# Recognition of a Cas2 Surface by a Small Helix-and-Strand Binder

The target is the CRISPR-associated endonuclease Cas2 from Lysinibacillus.

Target sequence: MYVLVAYDVDAKRVAKVHKVLKKYLTWTQNSLFEGEITEGLLKQCMAEIAIKANPAVDSIYVYRIANPKHIKKGIYGIEKDFESMFL

Starting binder sequence: QNELIIYSKGIKSLQAIFEEGKAYLKASGKDKTIVFEFDENGLKKKYDLKNEKEKKEFKERLKKIKPTNQLEIIKKFLLIFPKYAKEIKKILLQ

The predicted pose of the binder on its target:
């Protein structure tokens, strides 16, 4: 699967979180990492981050893309039932 | 199927819809579920889904959303969302 990881981490801990993410993913810009990863390795990555980060003040967003073929083609995804998704 | 997960105390779940120039982040806390509407300049509007008037207002907005899975658009908003993480948490915890 393909993942995007973005974060807002306190300056005291950001270098440690960045170092963990570099082991698993590719740094692209600012506080954004991306790449192909297995479910097992993603779980391992997030477990390491949980040791370094503080969830009370830090925030880490993980966006999972199930079909990486669509990324390269720029294919539009249309949700048929947004009402049930959001309401 | 794409999925958004967050590591942050006080936010129980997230969902997102992305479109050209806008994104909608649905965040749930203990007692609140709020949709945060973003444009490229930041957080612009919020809809409390437990308030019937605001929920109805958001339902009308949903009819006009043209969602996308374009990576470039998703990355743009993922760089924006963490900048507002503390504000989002304050709103959900009030």
């Amino acid at each position: 699967m393909y993942v995007l990881v973005a974060y807002d981490v306190d300056a005291k801990r950001v270098a440690k979180v960045h170092k963990v993410l570099k082991k698993y993913l590719t740094w692209t810009q600012n506080s954004l990492f991306e790449g192909e990863i297995t479910e097992g390795l993603l779980k391992q990555c997030m477990a390491e981050i949980a040791i370094k980060a503080n969830p009370a003040v830090d925030s880490i967003y993980v966006y999972r893309i199930a079909n990486p073929k669509h990324i390269k083609k720029g294919i539009y995804g249309i949700e048929k039932d947004f009402e049930s998704m959001f309401l | 199927q794409n999925e958004l997960i967050i590591y942050s105390k006080g936010i129980k779940s997230l969902q997102a819809i992305f479109e050209e120039g806008k994104a909608y982040l649905k965040a749930s806390g203990k007692d609140k579920t709020i949709v945060f509407e973003f444009d490229e300049n930041g957080l612009k509007k919020k809809y409390d889904l437990k308030n019937e008037k605001e929920k109805k207002e958001f339902k009308e907005r949903l009819k006009k959303i043209k969602p996308t899975n374009q990576l470039e658009i998703i990355k743009k908003f993922l760089l924006i969302f963490p900048k507002y993480a503390k504000e989002i948490k304050k709103i959900l915890l009030q």

Every structure and every verdict on binding given here comes from computation, not from a laboratory measurement.

## 1. Ser8Asn + Gln70Phe + Phe81Ser

This variant joins Ser8Asn in a binder loop, Gln70Phe in another loop and Phe81Ser on the second helix. Predicted affinity falls sharply, and the starting design remains the current lead. In that lead, binder Ser8 hydrogen-bonds to target Ser59, Gln70 only grazes Gly74, and Phe81 lies against Tyr61. The variant's modelled placement is too uncertain for its new contacts to be read. Serine is small and polar, so losing the aromatic ring at 81 probably costs something, but the three edits cannot be separated.

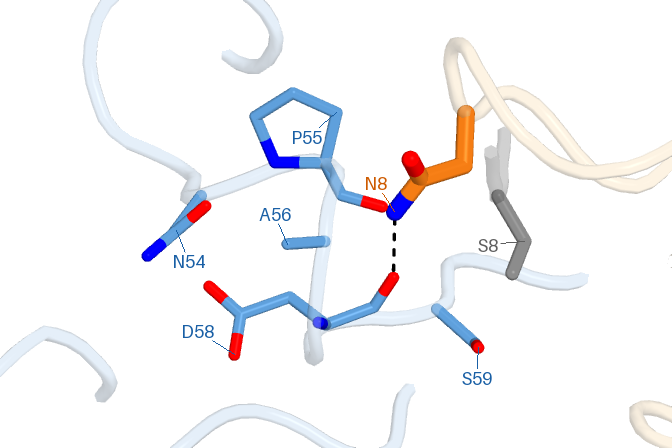
Close-up of Ser8Asn, with the old side chain gray, the new one orange, and target residues including Pro55 and Ser59 blue. Here and below, any dashes link polar atoms that lie close in one sampled model; a bond that most other predictions lack is treated as absent in the text.

## 2. Glu3Arg + Phe58Lys + Ile74Met

The edits fall on the first strand (Glu3Arg), the first helix (Phe58Lys) and the second helix (Ile74Met). Computed binding drops a long way, and the lead is unchanged. Binder Glu3 forms a salt bridge with target Arg64. Arg3 keeps the backbone pairing there but sets positive charge beside positive charge, a likely penalty. Lys58 gives up the contacts of Phe58 with Phe86 and Leu87 for a hydrogen bond to the backbone of Phe86. Met74 still touches Tyr63 and adds Ile71, so position 74 shows no obvious loss.

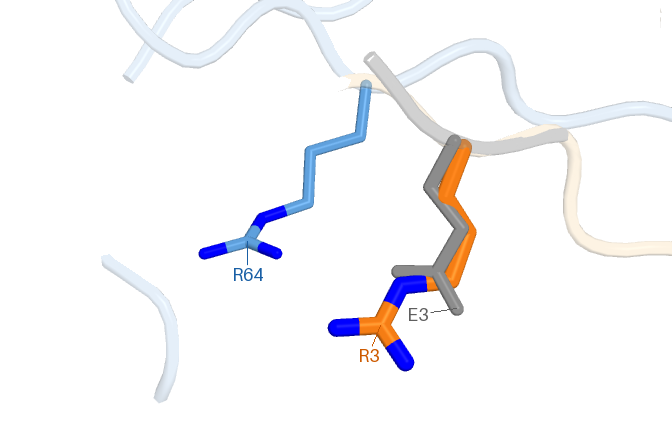
Close-up of Glu3Arg beside target Arg64.

## 3. Asn2Asp + Leu4His + Lys9Arg

Three edits sit at or near the first strand: Asn2Asp, Leu4His and Lys9Arg. Predicted affinity falls steeply, so the lead stands. Binder Asn2 hydrogen-bonds to target Tyr63 and to the backbone of Ala66, whereas Asp2 merely skims Tyr63 and Arg64. Leu4 rests on Tyr61 and Tyr63; His4 instead meets Arg64 and pairs through its backbone with Val62. Arg9 loses the backbone pairing with Pro55, and the unedited Glu3 loses its salt bridge. The edge strand seems to sit less well as a whole, and no single edit can be held responsible.

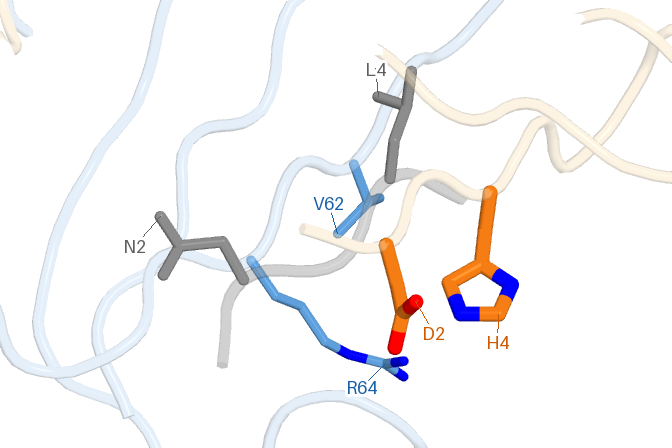
Close-up of Asn2Asp and Leu4His near target Val62 and Arg64, with the earlier binder laid onto the new pose.

## 4. Asn2His + Glu3Tyr + Lys26Ile

Here Asn2His and Glu3Tyr alter the start of the binder, and Lys26Ile alters its third strand. Computed binding goes down, plainly though less severely than in the variants so far, and the lead is kept. His2 still lies on target Tyr63 but loses both hydrogen bonds made by Asn2. Tyr3 keeps the backbone pairing with Arg64 and adds a side-chain hydrogen bond, yet it has no negative charge to offer that arginine. Ile26 moves to Phe82, abandoning the hydrogen bond of Lys26 to the backbone of Phe86. Lost polar contacts are a reasonable, unproven explanation.

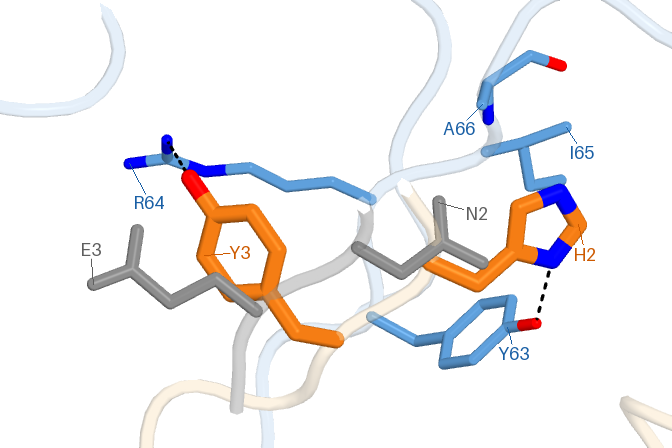
Close-up of Asn2His and Glu3Tyr around target Tyr63, Arg64, Ile65 and Ala66.

## 5. Thr68Ser + Leu78Phe + Lys86Gln

This variant changes a loop residue, Thr68Ser, and two positions on the second helix, Leu78Phe and Lys86Gln. Computed binding is essentially unchanged, and the edits are not carried forward. Binder Leu78 sits against target Leu4 and Tyr63; the larger Phe78 keeps both and reaches Ala6, Leu32 and Tyr61. Gln86 hydrogen-bonds to Asp8 and to the backbone of Val57, where Lys86 had only light contact. Against these gains, Leu4 of the binder leaves Tyr61 and Gln15 loses its hydrogen bond to the backbone of Met85. More contacts do not necessarily mean stronger predicted binding.

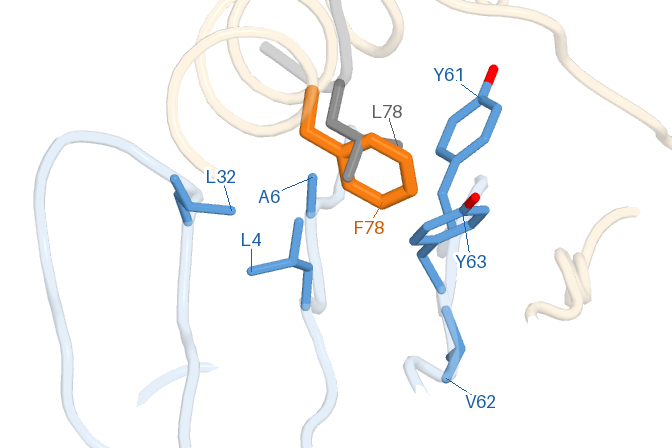
Close-up of Leu78Phe among target Leu4, Ala6, Leu32, Tyr61 and Tyr63.

## 6. Glu3Ser + Phe58Met + Ile74Ala

Glu3Ser, Phe58Met and Ile74Ala all replace a side chain with a smaller or more flexible one. Predicted affinity falls heavily, leaving the lead in place. Ser3 retains the backbone pairing with target Arg64 but has no charge with which to form the salt bridge. Met58 has only a faint contact with Leu87, where Phe58 covers both Phe86 and Leu87. Ala74 still touches Tyr63, with less surface to do so. Loss of charge at 3 and of the aromatic ring at 58 both plausibly contribute.

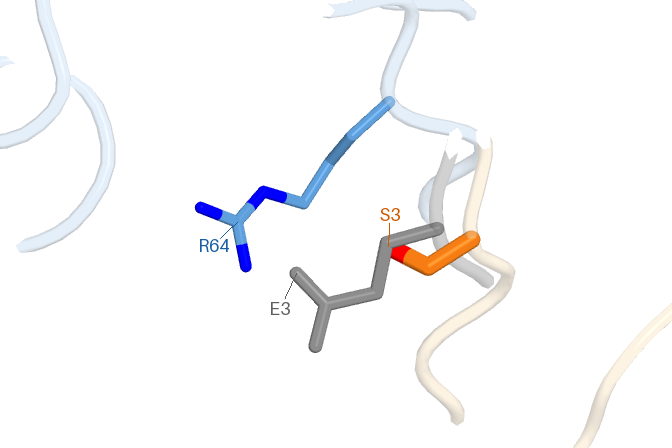
Close-up of Glu3Ser facing target Arg64.

## 7. Glu3Ile + Ala16Ser + Leu79Phe

The edits are Glu3Ile on the first strand, Ala16Ser on the second and Leu79Phe on the second helix. Computed binding falls far below that of the lead, which does not change. In the lead, Glu3 bridges to target Arg64, Ala16 sits at the fringe of Phe86, and Leu79 nestles against Gln29 and Leu32. The variant has no reliably modelled placement, so its contacts explain little. Isoleucine certainly cannot supply the charge that Glu3 offers Arg64; whether Phe79 is too large for its surroundings remains open.

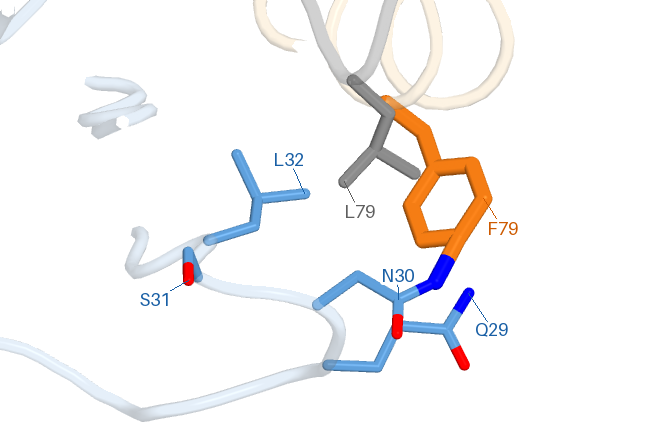
Close-up of Leu79Phe near target Gln29, Asn30, Ser31 and Leu32.

## 8. Pro67Thr + Asn69Tyr + Lys89Met

Two loop edits, Pro67Thr and Asn69Tyr, accompany Lys89Met near the end of the second helix. Predicted affinity drops sharply, and the lead holds. Binder Pro67 covers target Ile78 and Phe82; Thr67 exchanges that for hydrogen bonds with Gly77. Tyr69 gains Ile75 and Glu79, including a hydrogen bond to the latter. Met89, however, loses touch with the target, while Lys89 hydrogen-bonds to the backbone of Pro55 and Ala56. Methionine's side chain cannot replace those bonds, a probable part of the cost.

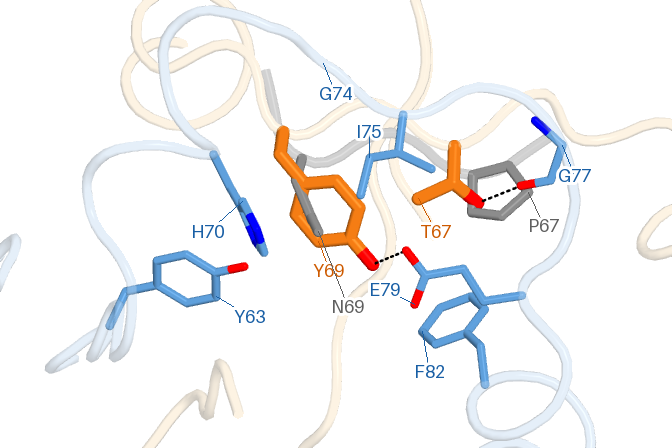
Close-up of Asn69Tyr and Pro67Thr near target Ile75, Gly77, Glu79 and Phe82.

## 9. Glu3Lys + Lys59Phe + Leu78Glu

Glu3Lys reverses a charge on the first strand, Lys59Phe adds an aromatic ring to the first helix, and Leu78Glu puts a charge on the second. Computed binding falls greatly; the lead survives. The binder is modelled in a different pose, with Lys3 near target Tyr76, Gly77 and Ile78 instead of paired with Arg64. Neither Phe59 nor Glu78 keeps a steady contact. Positive charge at 3 suits Arg64 poorly, and a charged residue at 78 is a doubtful match for Leu4 and Tyr63, but the shift blurs their separate effects.

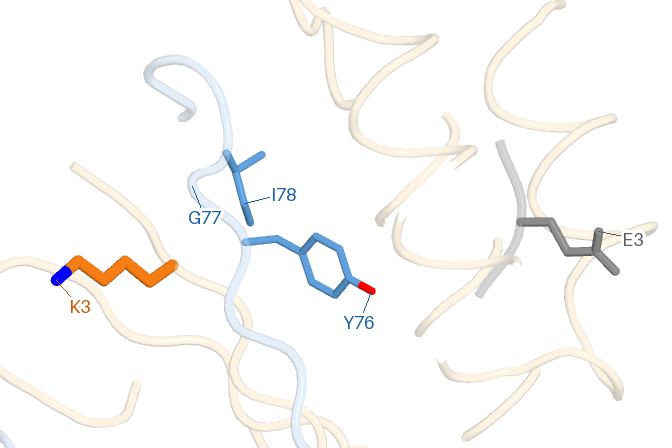
Close-up of Glu3Lys near target Tyr76, Gly77 and Ile78, with the earlier binder laid onto the new pose.

## 10. Asn2Glu + Lys9Val + Gln15Val

This variant combines Asn2Glu, Lys9Val and Gln15Val. Predicted affinity again falls a long way, and the lead is retained. Glu2 still lies on target Tyr63 and Ile65 but makes neither hydrogen bond of Asn2. Val9 preserves the backbone pairing with Pro55 and even adds Ala56. Val15 stays on Phe86 but cannot make the side-chain hydrogen bond of Gln15 to the backbone of Met85. The shared theme is lost polar contact at 2 and 15, which may explain part of the drop.

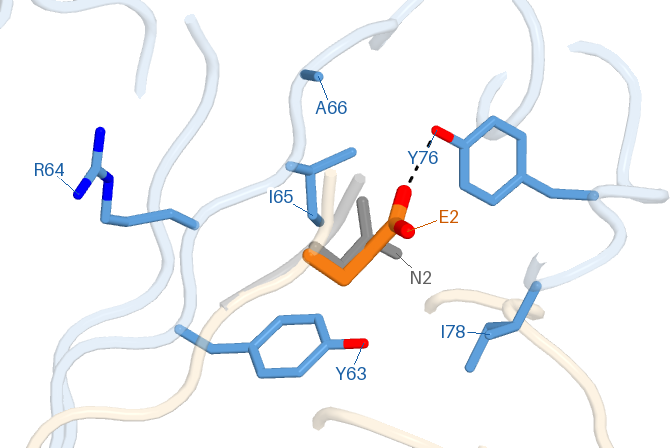
Close-up of Asn2Glu around target Tyr63, Ile65 and Ala66.

## 11. Ile5Val + Pro67Glu + Lys89Leu

Ile5Val trims the first strand, Pro67Glu charges a loop, and Lys89Leu changes the second helix. Computed binding goes down, clearly but not drastically, so the lead stays. Val5 keeps the backbone pairing with target Val62. Glu67 finds a salt bridge with Lys80 and remains against Phe82, but gives up Ile78. Leu89 has no steady contact and cannot restore the backbone hydrogen bonds made by Lys89. That loss is a plausible cost which the new salt bridge does not visibly repay.

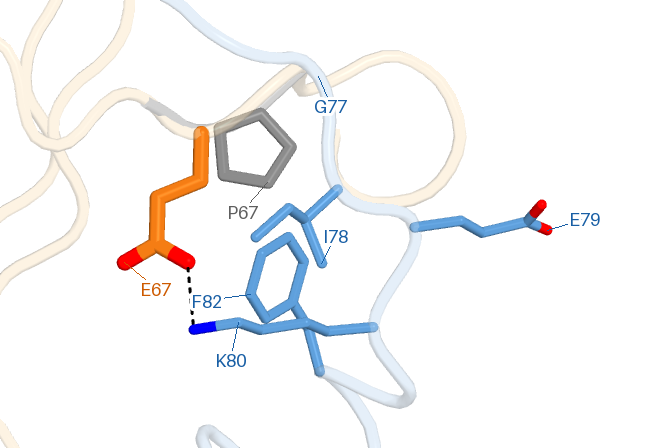
Close-up of Pro67Glu near target Ile78, Lys80 and Phe82.

## 12. Tyr24Trp + Asn69Gln + Pro82Phe

The edits are Tyr24Trp on the third strand, Asn69Gln in a loop and Pro82Phe on the second helix. Predicted affinity falls sharply, and the lead is unaltered. Trp24 loses the contact of Tyr24 with target Phe86, while Gln69 turns to Ile71. Phe82 keeps Tyr7 and Asp8 and reaches Ser31, but gives up Ala6 and Tyr61. Nearby, the binder's Leu4 and Phe81 also leave Tyr61. The bulk of Phe82 may disturb this closely fitted patch, though the other edits share the blame.

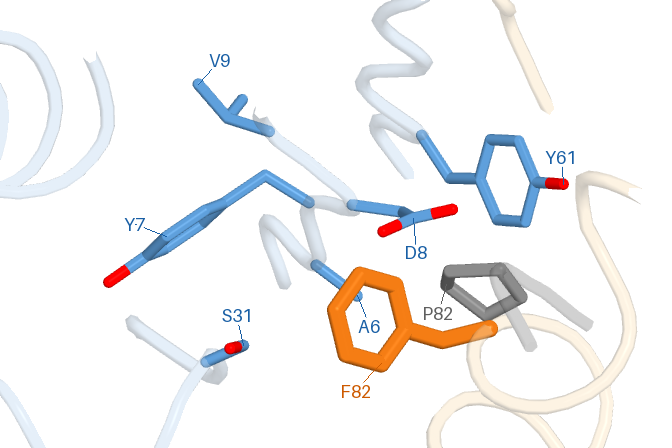
Close-up of Pro82Phe beside target Ala6, Tyr7, Asp8, Ser31 and Tyr61.

## 13. Gln1Glu + Gln70Phe + Leu79His

Gln1Glu and Gln70Phe change peripheral positions, and Leu79His changes the second helix. Computed binding declines plainly, and nothing is carried forward. Glu1 makes only light contacts around target Arg64 and His70. Phe70 settles on Gly74, a little more firmly than Gln70. His79 keeps only a marginal touch on Gln29 and loses Leu32, against which Leu79 rests. Histidine is more polar than leucine, so the poorer match to Leu32 is a likely contributor.

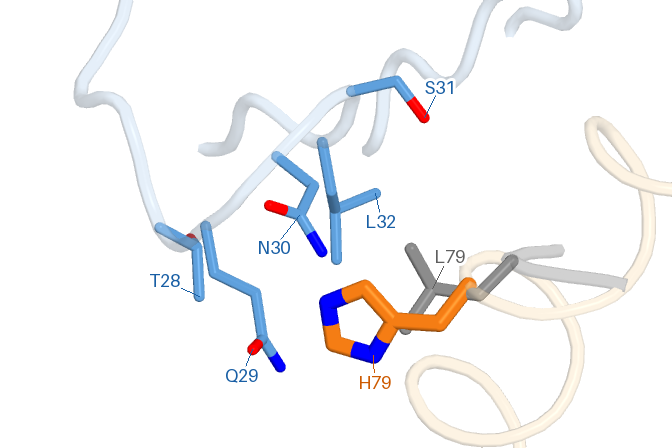
Close-up of Leu79His near target Gln29 and Leu32.

## 14. Lys9Arg + Phe18Gln + Lys75His

Lys9Arg, Phe18Gln and Lys75His affect a loop, the second strand and the second helix. Predicted affinity falls far, leaving the same lead. There, binder Lys9 pairs with target Pro55, Phe18 lies on Tyr63, and Lys75 spans Leu4 and Leu32 to a salt bridge with Glu34. No dependable placement emerges for the variant, so the fate of these contacts is unknown. Glutamine lacks the aromatic ring of Phe18, and histidine is shorter than lysine; either could matter.

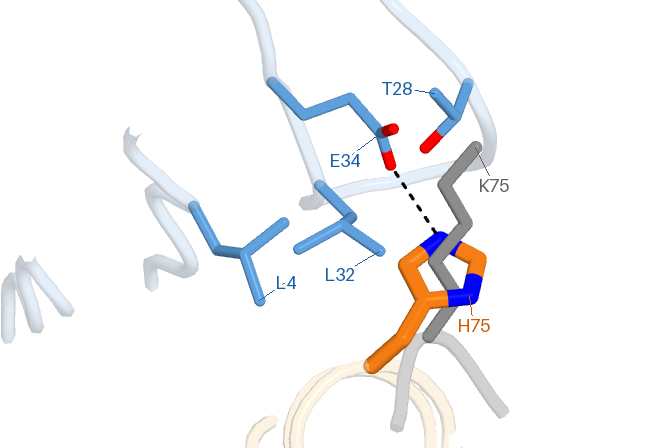
Close-up of Lys75His near target Leu4, Leu32 and Glu34.

## 15. Ala16Glu + Phe18Tyr + Lys75Asp

This variant brings together Ala16Glu, Phe18Tyr and Lys75Asp. Computed binding sinks far below the lead, which remains the starting design. Again the modelled placement is not trustworthy enough to compare contacts. The clearest chemical concern is at 75: Lys75 carries a positive charge to target Glu34, whereas Asp75 would bring a negative one. The effects of Glu16 near Phe86 and of the added hydroxyl at 18 cannot be isolated.

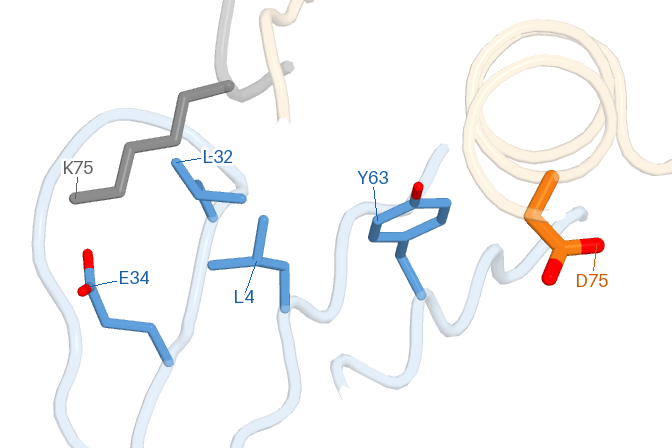
Close-up of Lys75Asp near target Leu4, Leu32 and Glu34, with the variant laid onto the earlier design's pose.

## 16. Ile5Phe + Gln15Arg + Gln70Asp

Ile5Phe enlarges a first-strand residue, Gln15Arg adds charge to the second strand, and Gln70Asp alters a loop. Predicted affinity rises, and this variant becomes the current lead, with all three edits carried forward. Phe5 keeps the backbone pairing with target Val62 and also covers Arg64. Arg15 keeps the hydrogen bond to the backbone of Met85 while touching both Met85 and Phe86. Asp70 makes only slight contact with Ile71 and Lys72. The broader reach of the two larger side chains probably helps, though their shares are unknown.

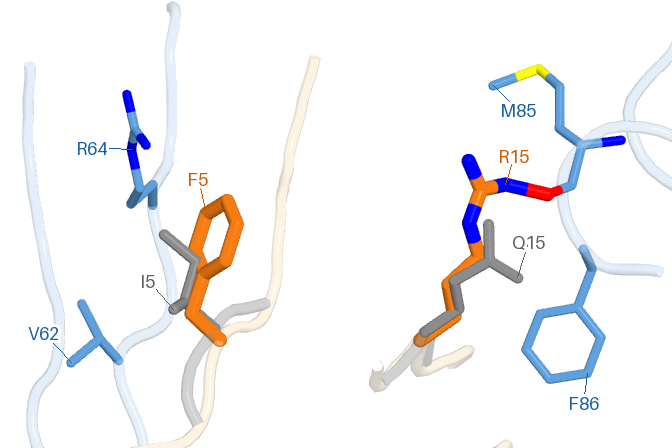
Close-up of Ile5Phe and Gln15Arg near target Val62, Arg64, Met85 and Phe86.

## 17. Glu20Pro + Pro82Ala + Ala85Asp

Added to the new lead are Glu20Pro in a loop away from the target, and Pro82Ala and Ala85Asp on the second helix. Computed binding climbs sharply, and the variant takes over as the current lead. Ala82 keeps target Ala6, Tyr7 and Tyr61, losing only Asp8. Asp85 hydrogen-bonds to Ser59 and Tyr61, despite lying near the like-charged Asp8. Lys86 gains a hydrogen bond to the backbone of Val57, while Lys89 loses those to Pro55 and Ala56. The new polar contacts at 85 plausibly outweigh the charge clash, but Pro20 and Ala82 may also contribute.

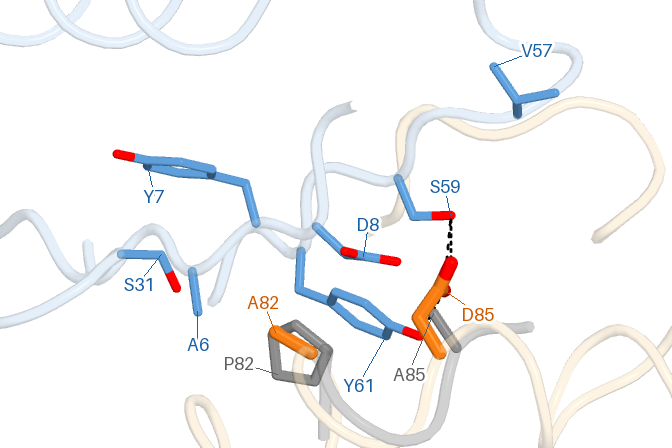
Close-up of Pro82Ala and Ala85Asp among target Tyr7, Asp8, Ser59 and Tyr61.

## 18. Leu14Lys + Tyr24His + Leu78Arg

The edits are Leu14Lys on the second strand, Tyr24His on the third and Leu78Arg on the second helix. Predicted affinity falls severely, and the lead does not move. In it, binder Leu14 lies on target Tyr61, Tyr24 lightly meets Phe86, and Leu78 rests on Leu4 and Tyr63. The variant's placement is unreliable, so its contacts cannot settle the cause. Two leucines give way to charged side chains facing largely nonpolar or aromatic neighbors, a likely mismatch.

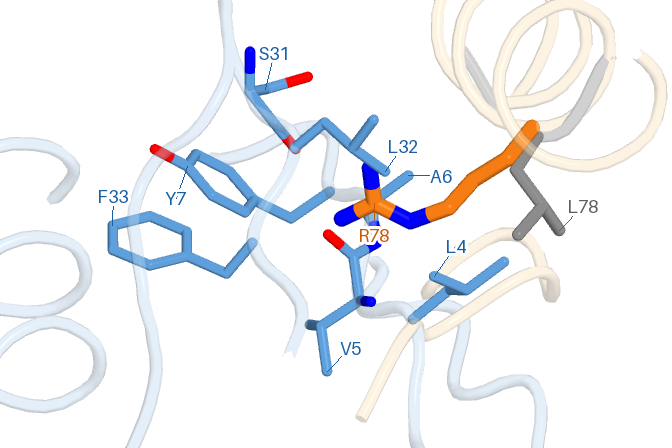
Close-up of Leu78Arg near target Leu4, Ala6 and Leu32, with the variant laid onto the earlier design's pose.

## What this target wants from a binder

The best design by prediction is variant 17, which keeps the edits of variant 16 and is expected to bind far better than the start.

Final binder sequence: QNELFIYSKGIKSLRAIFEPGKAYLKASGKDKTIVFEFDENGLKKKYDLKNEKEKKEFKERLKKIKPTNDLEIIKKFLLIFAKYDKEIKKILLQ

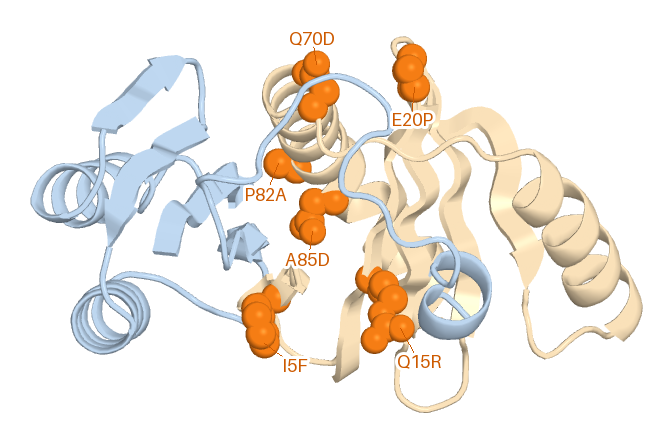
The whole final complex, with the target pale blue, the binder pale orange, and the side chains that differ from the start shown as orange spheres.

The predictions favor an edge strand that pairs with the target's strand from Ile60 to Arg64. Within it, position 3 calls for negative charge: arginine, lysine, serine, isoleucine and tyrosine all appear in weaker variants, always with other edits. Asn2 is best left alone, since aspartate, histidine and glutamate each lose its hydrogen bonds. Phe5 and Arg15 belong to the improved design, while valine at either position accompanies a decline.

On the second helix, positions 78 and 79 face nonpolar surface around target Leu4, Leu32 and Tyr63. Leucine suits both; phenylalanine at 78 is tolerated in one combination, but charge there is best avoided. Lys75 suits Glu34. At 82, small alanine fares better than bulky phenylalanine, and Asp85 offers hydrogen bonds to Ser59 and Tyr61. Lys89 is worth keeping for its polar contacts, which methionine and leucine cannot make.

Around Phe82, Phe86 and Leu87, the predictions favor keeping Phe58 and Pro67. Because every variant changes three positions at once, these are leanings rather than isolated effects.